Mutational analysis of a nanobody designed against the toxin RelE

The target was RelE from the Bacteroidota/Chlorobiota group, the toxin of a toxin–antitoxin addiction module. Every structure and binding outcome described here was computed rather than measured.

Target sequence: MDRKAIVITRSEDGKRCIAVDQSNYEVILAFLGADKRHKSKFRDIANVILNGLRNTELYDKEEPDAKSKGVRAMKFFKGQENARIYCREVTREDKTFVIIASELLESKKTQKINQKILNIIHRVASYDYKEIIDPS

Starting nanobody (VHH) sequence: EVQLVESGGGLVQPGGSLRLSCAASGFTFSSYWMSWVRQAPGKGLEWIGRISPLGFTKYNPSLKSLVTISRDNSKNTLYLQMNSLRAEDTATYYCARDSLYKSGSFDIWGQGTTVTVSS

Structure prediction before any mutation:
């Protein structure tokens, strides 16, 4: 399924960036910018992503089955609403590594992956990001 | 109607500071990268910098130490702070909306506000 993404931030060396799915752009940006708590948590997640760090409490693989290949998740507010943004990763022709925030799950009320959550993950896994719009 | 309206221009002495504002209406301001651009008398357009929806900035390297771009999404307002102003900073200053569809393109412009740096 062909999709587009829009870059919203980039690492200082320019080699890594975070983009947001164009179709879900307003919903995801509203969540990321909702208040100080959301902004601060995203800043922590972005630091992990943009510096190529490993922190599975903030950003980790989300592949419960074979149809979920390539899906990762940004993890928000563990122990509270436990929100997720399911992501894809793409390397552009110029070698820029792009992490694409694809779909938001505002509240994960169970630790188990139910069929609703699995359907979201499968949908994100099917996305093909053909065009990345980069104002930065 | 989609509009960008700049304000805060005027006469300032060399070495002074000035903050410009750009009021946005008629679109979802919080979704757009926004830019500042200036044009000195008789010169071409010079891009100053841009700011992402969430506040990440990029500046023209030649102006980086002199300017700060910020935004307040709750007020639909873009800001340009300018410090240590010199005569060469005399220009009309425009805010512009970066396109969500084509990189490096501006699809909406304000009318501009004039800054004059003079004794």
């Amino acid at each position: 399924m062909d999709r587009k993404a829009i870059v919203i931030t980039r690492s200082e060396d320019g080699k890594r960036c975070i983009a947001v799915d164009q179709s879900n752009y307003e919903v995801i940006l509203a969540f990321l910018g909702a208040d100080k708590r959301h902004k601060s948590k995203f800043r922590d997640i972005a630091n992990v992503i943009l510096n190529g760090l490993r922190n599975t409490e903030l950003y980790d693989k989300e592949e419960p089955d074979a149809k979920s290949k390539g899906v990762r998740a940004m993890k928000f507010f563990k122990g509270q609403e436990n929100a997720r943004i399911y992501c894809r990763e793409v390397t552009r022709e110029d070698k820029t590594f792009v992490i694409i925030a694809s779909e938001l799950l505002e509240s994960k009320k169970t630790q188990k992956i139910n069929q609703k959550i699995l359907n979201i993950i499968h949908r994100v896994a099917s996305y093909d990001y053909k065009e990345i719009i980069d104002p930065s | 109607e989609v509009q960008l309206v700049e304000s805060g221009g005027g006469l300032v002495q060399p070495g002074g500071s000035l903050r410009l504002s750009c009021a946005a209406s008629g679109f979802t301001f919080s979704s757009y990268w926004m830019s500042w651009v200036r044009q000195a008398p008789g010169k071409g357009l010079e891009w100053i910098g841009r700011i992402s929806p969430l506040g990440f900035t990029k500046y023209n390297p030649s102006l980086k130490s002199l300017v700060t771009i910020s935004r307040d999404n709750s007020k639909n307002t873009l800001y340009l702070q300018m410090n240590s102003l010199r005569a060469e900073d005399t220009a009309t200053y425009y805010c512009a909306r970066d396109s969500l569809y084509k990189s490096g393109s501006f699809d909406i412009w304000g009318q501009g506000t004039t800054v004059t740096v003079s004794s």

Residues are numbered sequentially along each chain, without an antibody numbering scheme. The site on RelE comprised a strand from Ile6 to Thr9, a helical surface bearing Tyr25, Leu29, Leu32 and Phe42, the loop residue Gln22, and the C-terminal tail from Asp134 to Ser136.

In the starting nanobody, Ser31, Pro53 and Leu54 lay against the helical surface, Trp33 and Phe56 met the strand, and Leu100 touched both. Binder Trp33 also reached the tail, to which Arg50, Lys58 and Ser103 made hydrogen bonds. Each variant was built on and compared with the template, meaning the best design up to that point.

1. The binder carrying W33H outperformed the starting design in predicted binding and became the template. In CDR1, histidine kept the tryptophan's hydrogen bond to the backbone of target Val7 and its packing against Ile8 and Pro135, but no longer reached Ser136. Binder Arg50 shifted its packing from target Pro135 to Ser136, and binder Asp98 gained contacts with both. The smaller ring may have let the tail settle against these neighbours.

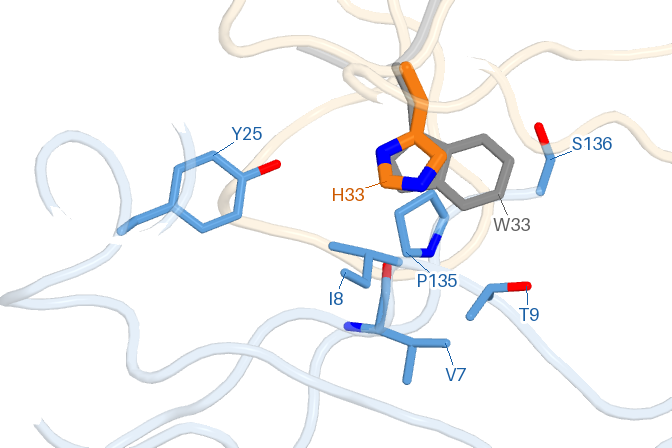
The W33H mutation, with the old side chain in gray, the new one in orange, and target residues including Val7, Ile8, Pro135 and Ser136 in blue. Each close-up shows one of several predicted models, with close polar atoms joined by dashes; the discussion ignores those that don't recur across predictions.

2. According to the prediction, H33P probably impaired recognition of the target severely. No reliable binding arrangement emerged, so the fate of individual contacts could not be read. Proline lacks both histidine's aromatic ring and a backbone NH, and may have been unable to span target Ile8 and Pro135 as histidine had.

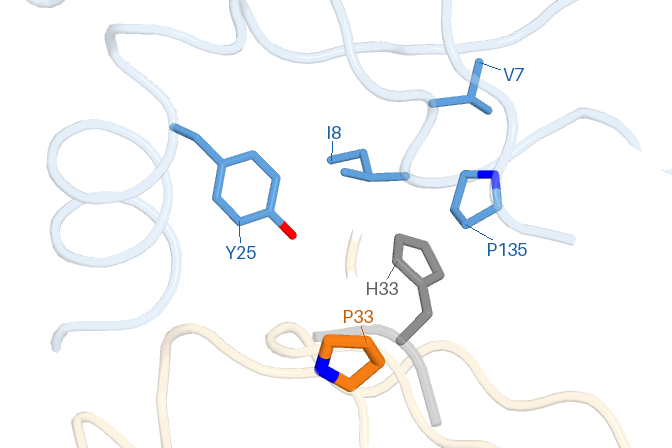
H33P beside target Val7, Ile8, Tyr25 and Pro135.

3. Grafting P53W+G104F onto the template greatly loosened its predicted grip, and the complex could not be modelled with confidence. Previously, Pro53 in CDR2 had rested against target Leu29, and Gly104 in CDR3 had shared a backbone hydrogen bond with target Asp134. Either large aromatic replacement could have crowded the interface, but their effects were not separated.

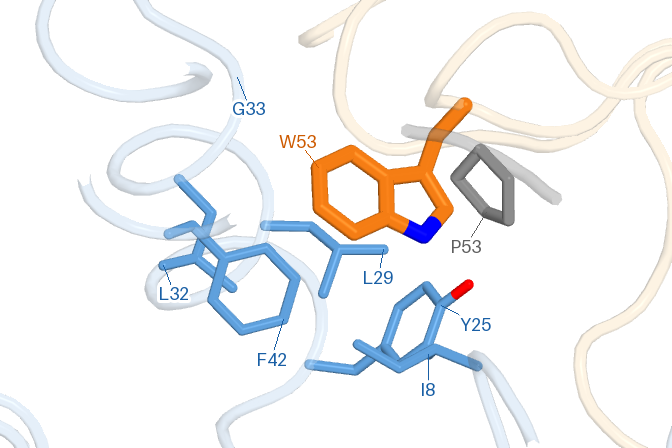
P53W among target residues including Tyr25, Leu29, Leu32 and Phe42.

4. The S31L variant was predicted to bind better than the template and replaced it. Both residues at this CDR1 position hydrogen-bonded through their backbone to target Tyr25, but leucine also packed against Tyr25, Glu26 and Leu29. Its longer nonpolar side chain probably covered helical surface beyond the reach of serine. Binder Arg50 also regained contact with target Pro135.

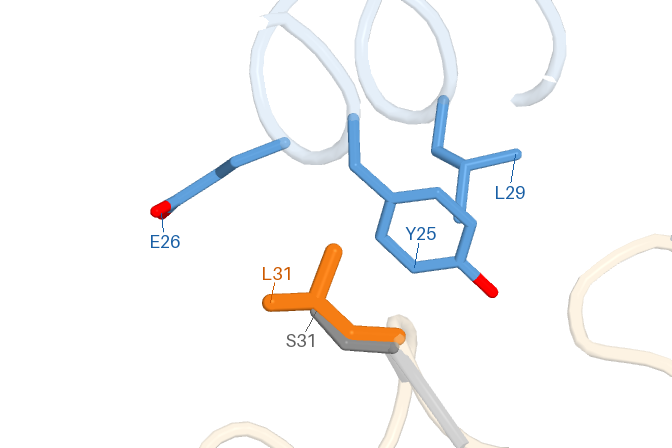
S31L with target Tyr25, Glu26 and Leu29.

5. In the model, S105A probably left recognition intact, and the template was retained. Neither serine nor alanine at this CDR3 position made a persistent contact with RelE, suggesting that the hydroxyl contributed little.

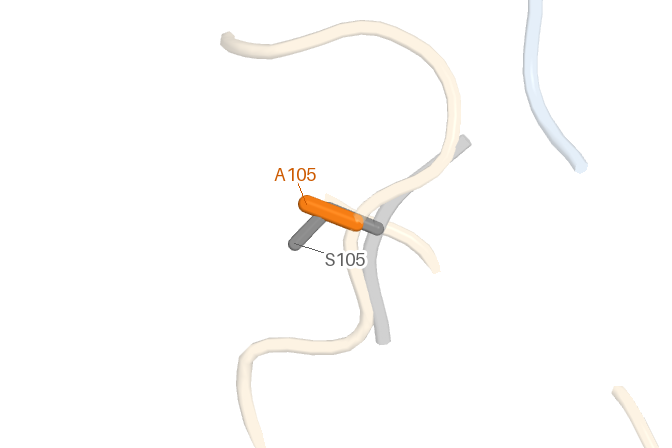
S105A, with no target residue near enough to be drawn.

6. Introducing F56W+Y101R improved the template's computed grip, and both mutations were carried forward. In CDR2, Trp56 kept the phenylalanine's contacts with target Thr9, Phe42 and Arg43 and extended to Ala46. In CDR3, Arg101 gave up the tyrosine's packing against target Gln22 and only grazed Glu131 and Ile133. The broader ring at position 56 seemed the likelier source of the gain, although this variant alone could not establish that.

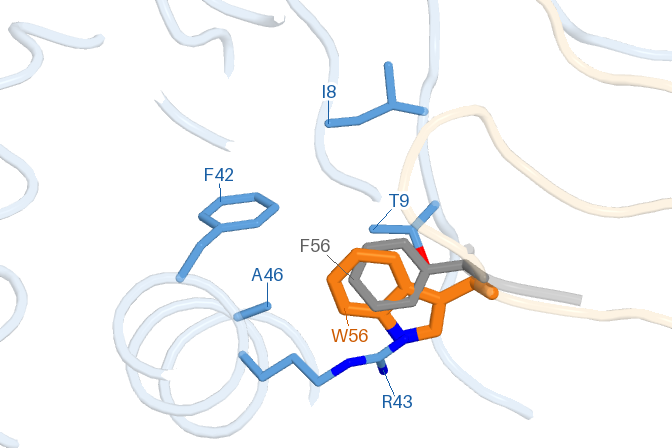
F56W with target Ile8, Thr9, Phe42, Arg43 and Ala46.

7. The binder carrying F106N roughly matched the template in predicted binding and was not adopted. Phe106 in CDR3 had packed against target Ser136, which asparagine scarcely reached. Binder Asp98 moved its packing from target Pro135 to Ser136, and binder Arg50 came near the like charge of target Arg10. The aromatic contact with the end of the tail appeared dispensable.

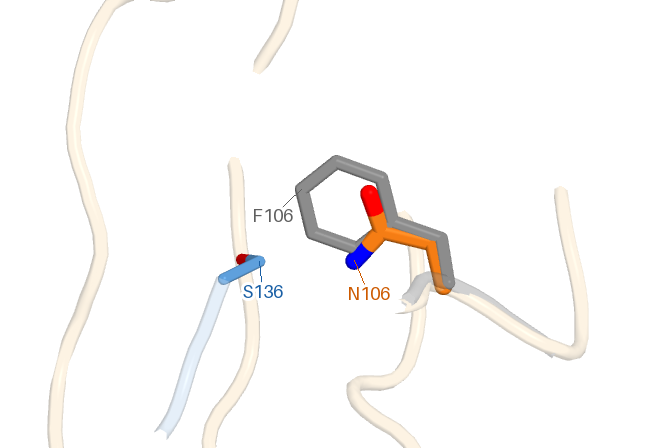
F106N next to target Ser136.

8. The model indicated that S103Y probably caused a large loss of recognition. Ser103 in CDR3 had packed against target Asp134 and hydrogen-bonded to its backbone, whereas tyrosine found no lasting contact. Binder Gly104 also lost its bond to that residue, and binder Asp98 lost its contacts with target Pro135 and the Ser136 backbone. The bulky ring probably pushed CDR3 and the tail apart.

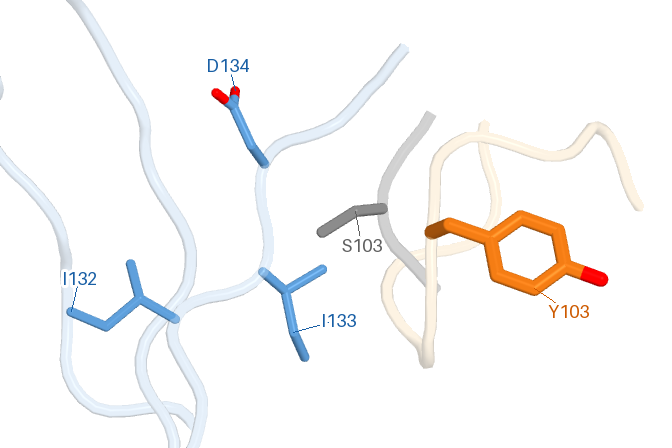
S103Y near target Ile132, Ile133 and Asp134.

9. Placing R101K in the template left its predicted grip essentially unchanged, so arginine stayed. Like arginine, lysine only brushed target Glu131 and Ile133, with a further faint contact at Gln22. Two long, positively charged side chains were apparently interchangeable where neither was firmly engaged.

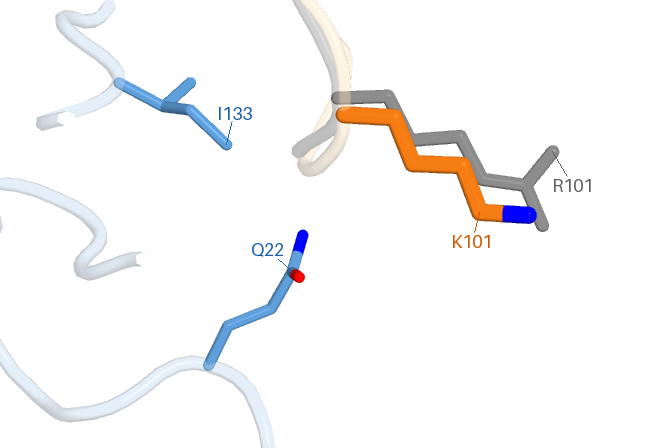
R101K with target Gln22 and Ile133.

10. The S52G variant was about level with the template in computed binding and was not taken forward. Ser52 in CDR2 had made only marginal contact with target Ile8, and glycine made no stable contact. Elsewhere, binder Trp56 gained a hydrogen bond to target Thr9, and binder Asp98 and Ser105 gained contacts with target Ser136. These additions brought no evident net benefit.

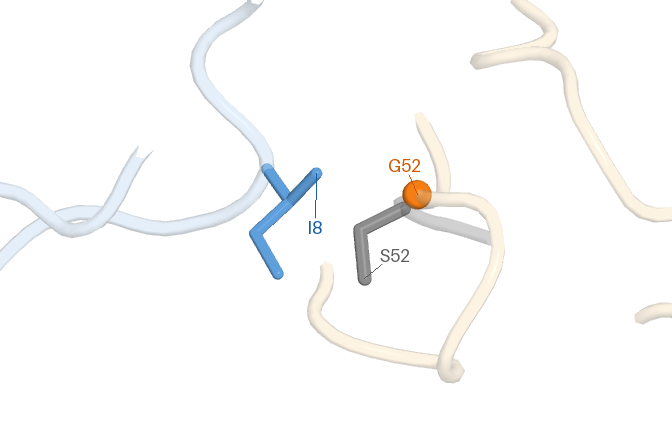
S52G beside target Ile8.

11. As modelled, H33F+W56F probably weakened recognition greatly. Binder Phe33 retained contact with target Ile8 and Pro135 and added Val7, while binder Phe56 kept target Thr9 and Phe42 but lost Arg43 and Ala46. Reduced coverage of that helix was a plausible cause, although replacing the polar histidine ring could also have contributed.

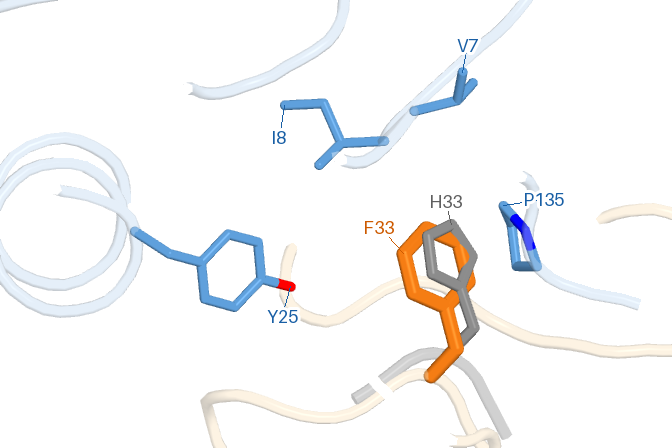
H33F with target Val7, Ile8, Tyr25 and Pro135.

12. Grafting G104Y+F106D onto the template sharply loosened its expected grip. Neither new CDR3 residue held a contact, so the backbone bond to target Asp134 and the packing against Ser136 disappeared from these positions. Binder Asp98 and Ser103 lost their hydrogen bonds to the tail as well. The tolerance of F106N cast suspicion on the loss of glycine, but binder Asp106 might also have been repelled by the acidic end of the target.

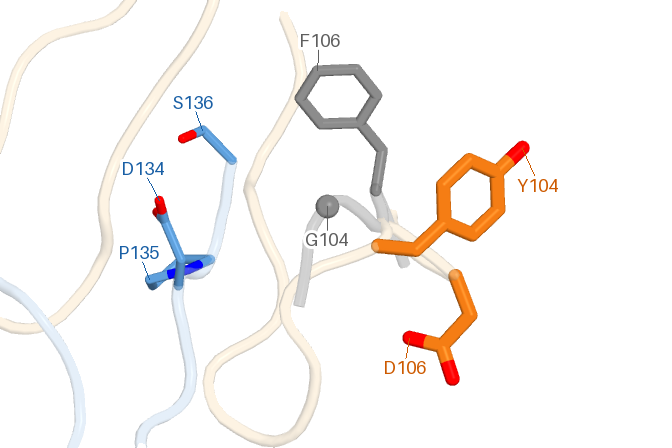
G104Y+F106D alongside target Asp134, Pro135 and Ser136.

13. The binder carrying L31S+S52N underperformed the template in predicted binding. Binder Ser31 still contacted target Tyr25 but no longer covered Glu26 or Leu29. Binder Asn52 formed a hydrogen bond to the backbone of target Ile8, while binder Arg50 and Phe106 lost packing against the tail. The decline was consistent with undoing the gain of variant 4, though the separate effect of Asn52 remained unknown.

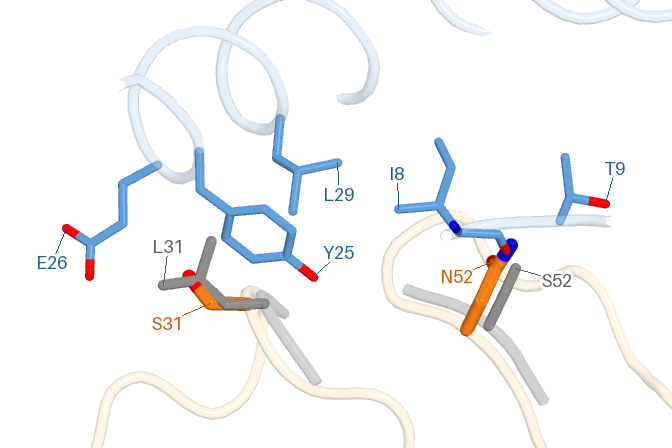
L31S+S52N with target Ile8, Thr9, Tyr25, Glu26 and Leu29.

14. According to the model, H33F alone probably impaired recognition. Phenylalanine kept histidine's packing against target Ile8 and Pro135 and added Val7, so the contacts did not explain the loss. A polar ring may be better suited to lying beside the strand's backbone. The penalty was smaller than in variant 11, implying that W56F had done further harm there.

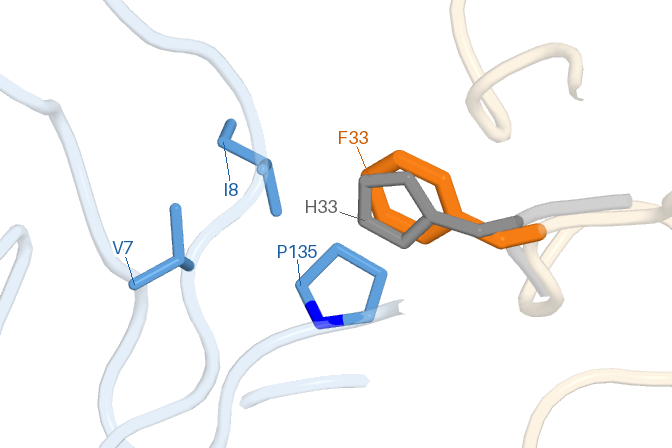
H33F beside target Val7, Ile8 and Pro135.

15. Adding R50H+S103V to the template greatly weakened its computed grip. In CDR2, His50 packed against and hydrogen-bonded to target Ser136 but lacked arginine's contact with Pro135. Binder Val103, having no hydroxyl, exchanged the bond to target Asp134 for packing against Ile133, and binder Gly104 and Phe106 lost their tail contacts. The resemblance to variant 8 suggested a role for Ser103, without excluding a cost from R50H.

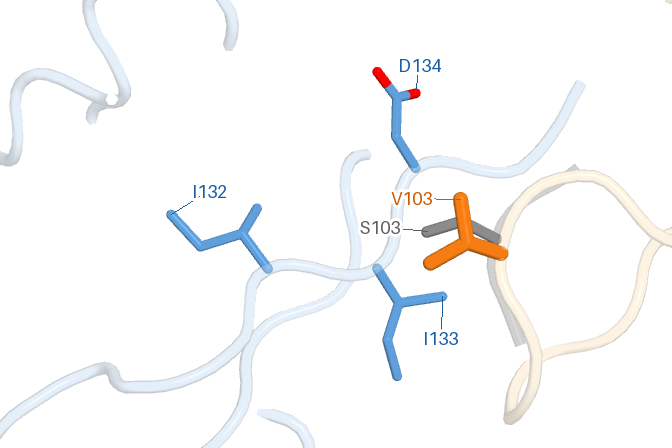
S103V near target Ile132, Ile133 and Asp134.

16. The R101N variant was predicted to bind about as well as the template, which was kept. Asparagine replaced arginine's glancing contacts at target Glu131 and Ile133 with a hydrogen bond to Gln22. A positive charge thus appeared unnecessary here, and the new bond may have offered little advantage over bonding to water.

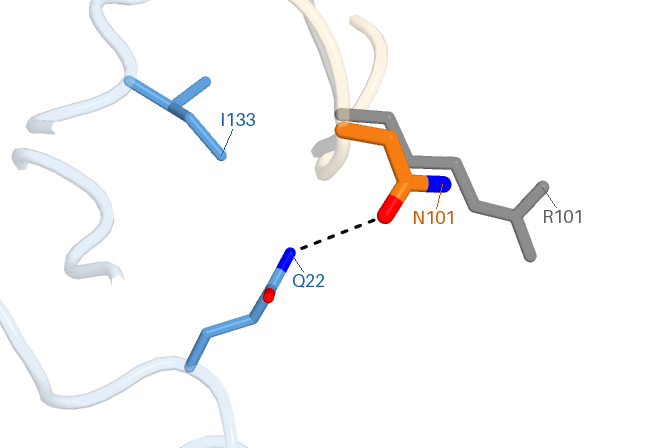
R101N with target Gln22 and Ile133.

17. In the prediction, S52I probably reduced recognition of the target. Isoleucine packed against target Ile8 more fully than serine had, but binder Leu54 lost contact with target Leu29, and binder Arg50 and Phe106 lost packing against the tail. Since glycine had been tolerated, the branched side chain probably made its own contact at the cost of displacing others.

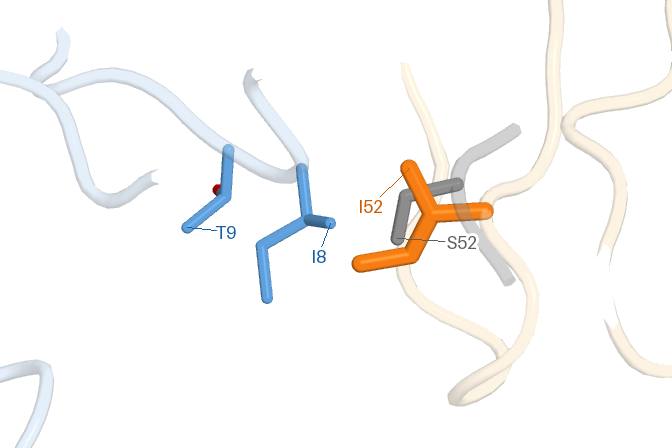
S52I beside target Ile8 and Thr9.

18. Grafting H33P onto the current template loosened its predicted grip. Proline touched target Pro135 but lost histidine's contact with Ile8, so this position no longer linked tail and strand. The loss was less severe than in variant 2, perhaps because the mutations acquired since then helped hold the binder in place.

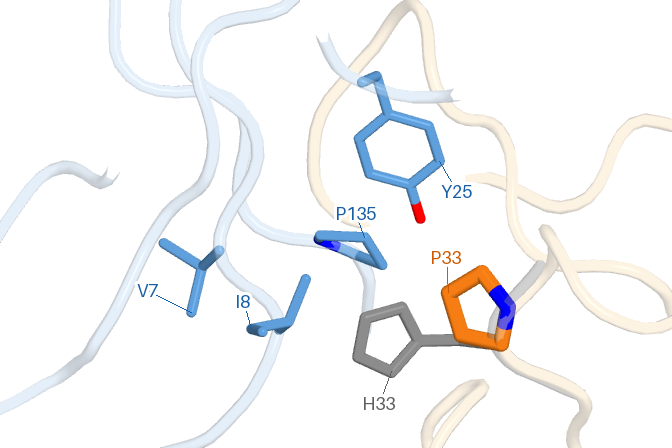
H33P with target Val7, Ile8, Tyr25 and Pro135.

The best design overall was variant 6, which carried S31L+W33H+F56W+Y101R. It was predicted to bind far better than the starting nanobody, and its interface was modelled with confidence.

Final sequence: EVQLVESGGGLVQPGGSLRLSCAASGFTFSLYHMSWVRQAPGKGLEWIGRISPLGWTKYNPSLKSLVTISRDNSKNTLYLQMNSLRAEDTATYYCARDSLRKSGSFDIWGQGTTVTVSS

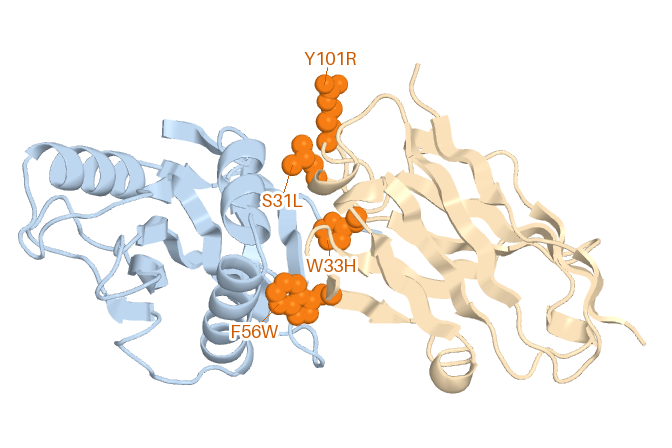
The whole final complex, with the target in pale blue, the binder in pale orange, and the side chains that differ from the start as orange spheres.

Taken together, the predictions favored a binder that covered the helices of RelE with nonpolar side chains and held its tail with hydrogen bonds. On the helices, they preferred leucine to serine at binder position 31 and, on the evidence of combined mutations, tryptophan to phenylalanine at 56. Binder Pro53, Leu54 and Leu100 completed this surface, though none was varied alone. Between strand and tail, position 33 did best with the compact, polar ring of histidine, ahead of tryptophan, phenylalanine and proline.

Along the tail, the favored arrangement used binder Arg50, Asp98, Ser103 and Gly104 to bond to the target backbone, with the small size of the last two apparently allowing a close approach. Binder positions 101, 105 and 106 tolerated the single substitutions tried. The predictions argued against a bulky branched residue at 52 and against enlarging 103, and, less certainly, against large aromatic residues at 53 and 104. An added contact was most promising when it left the hydrogen bonds and packing along the tail in place.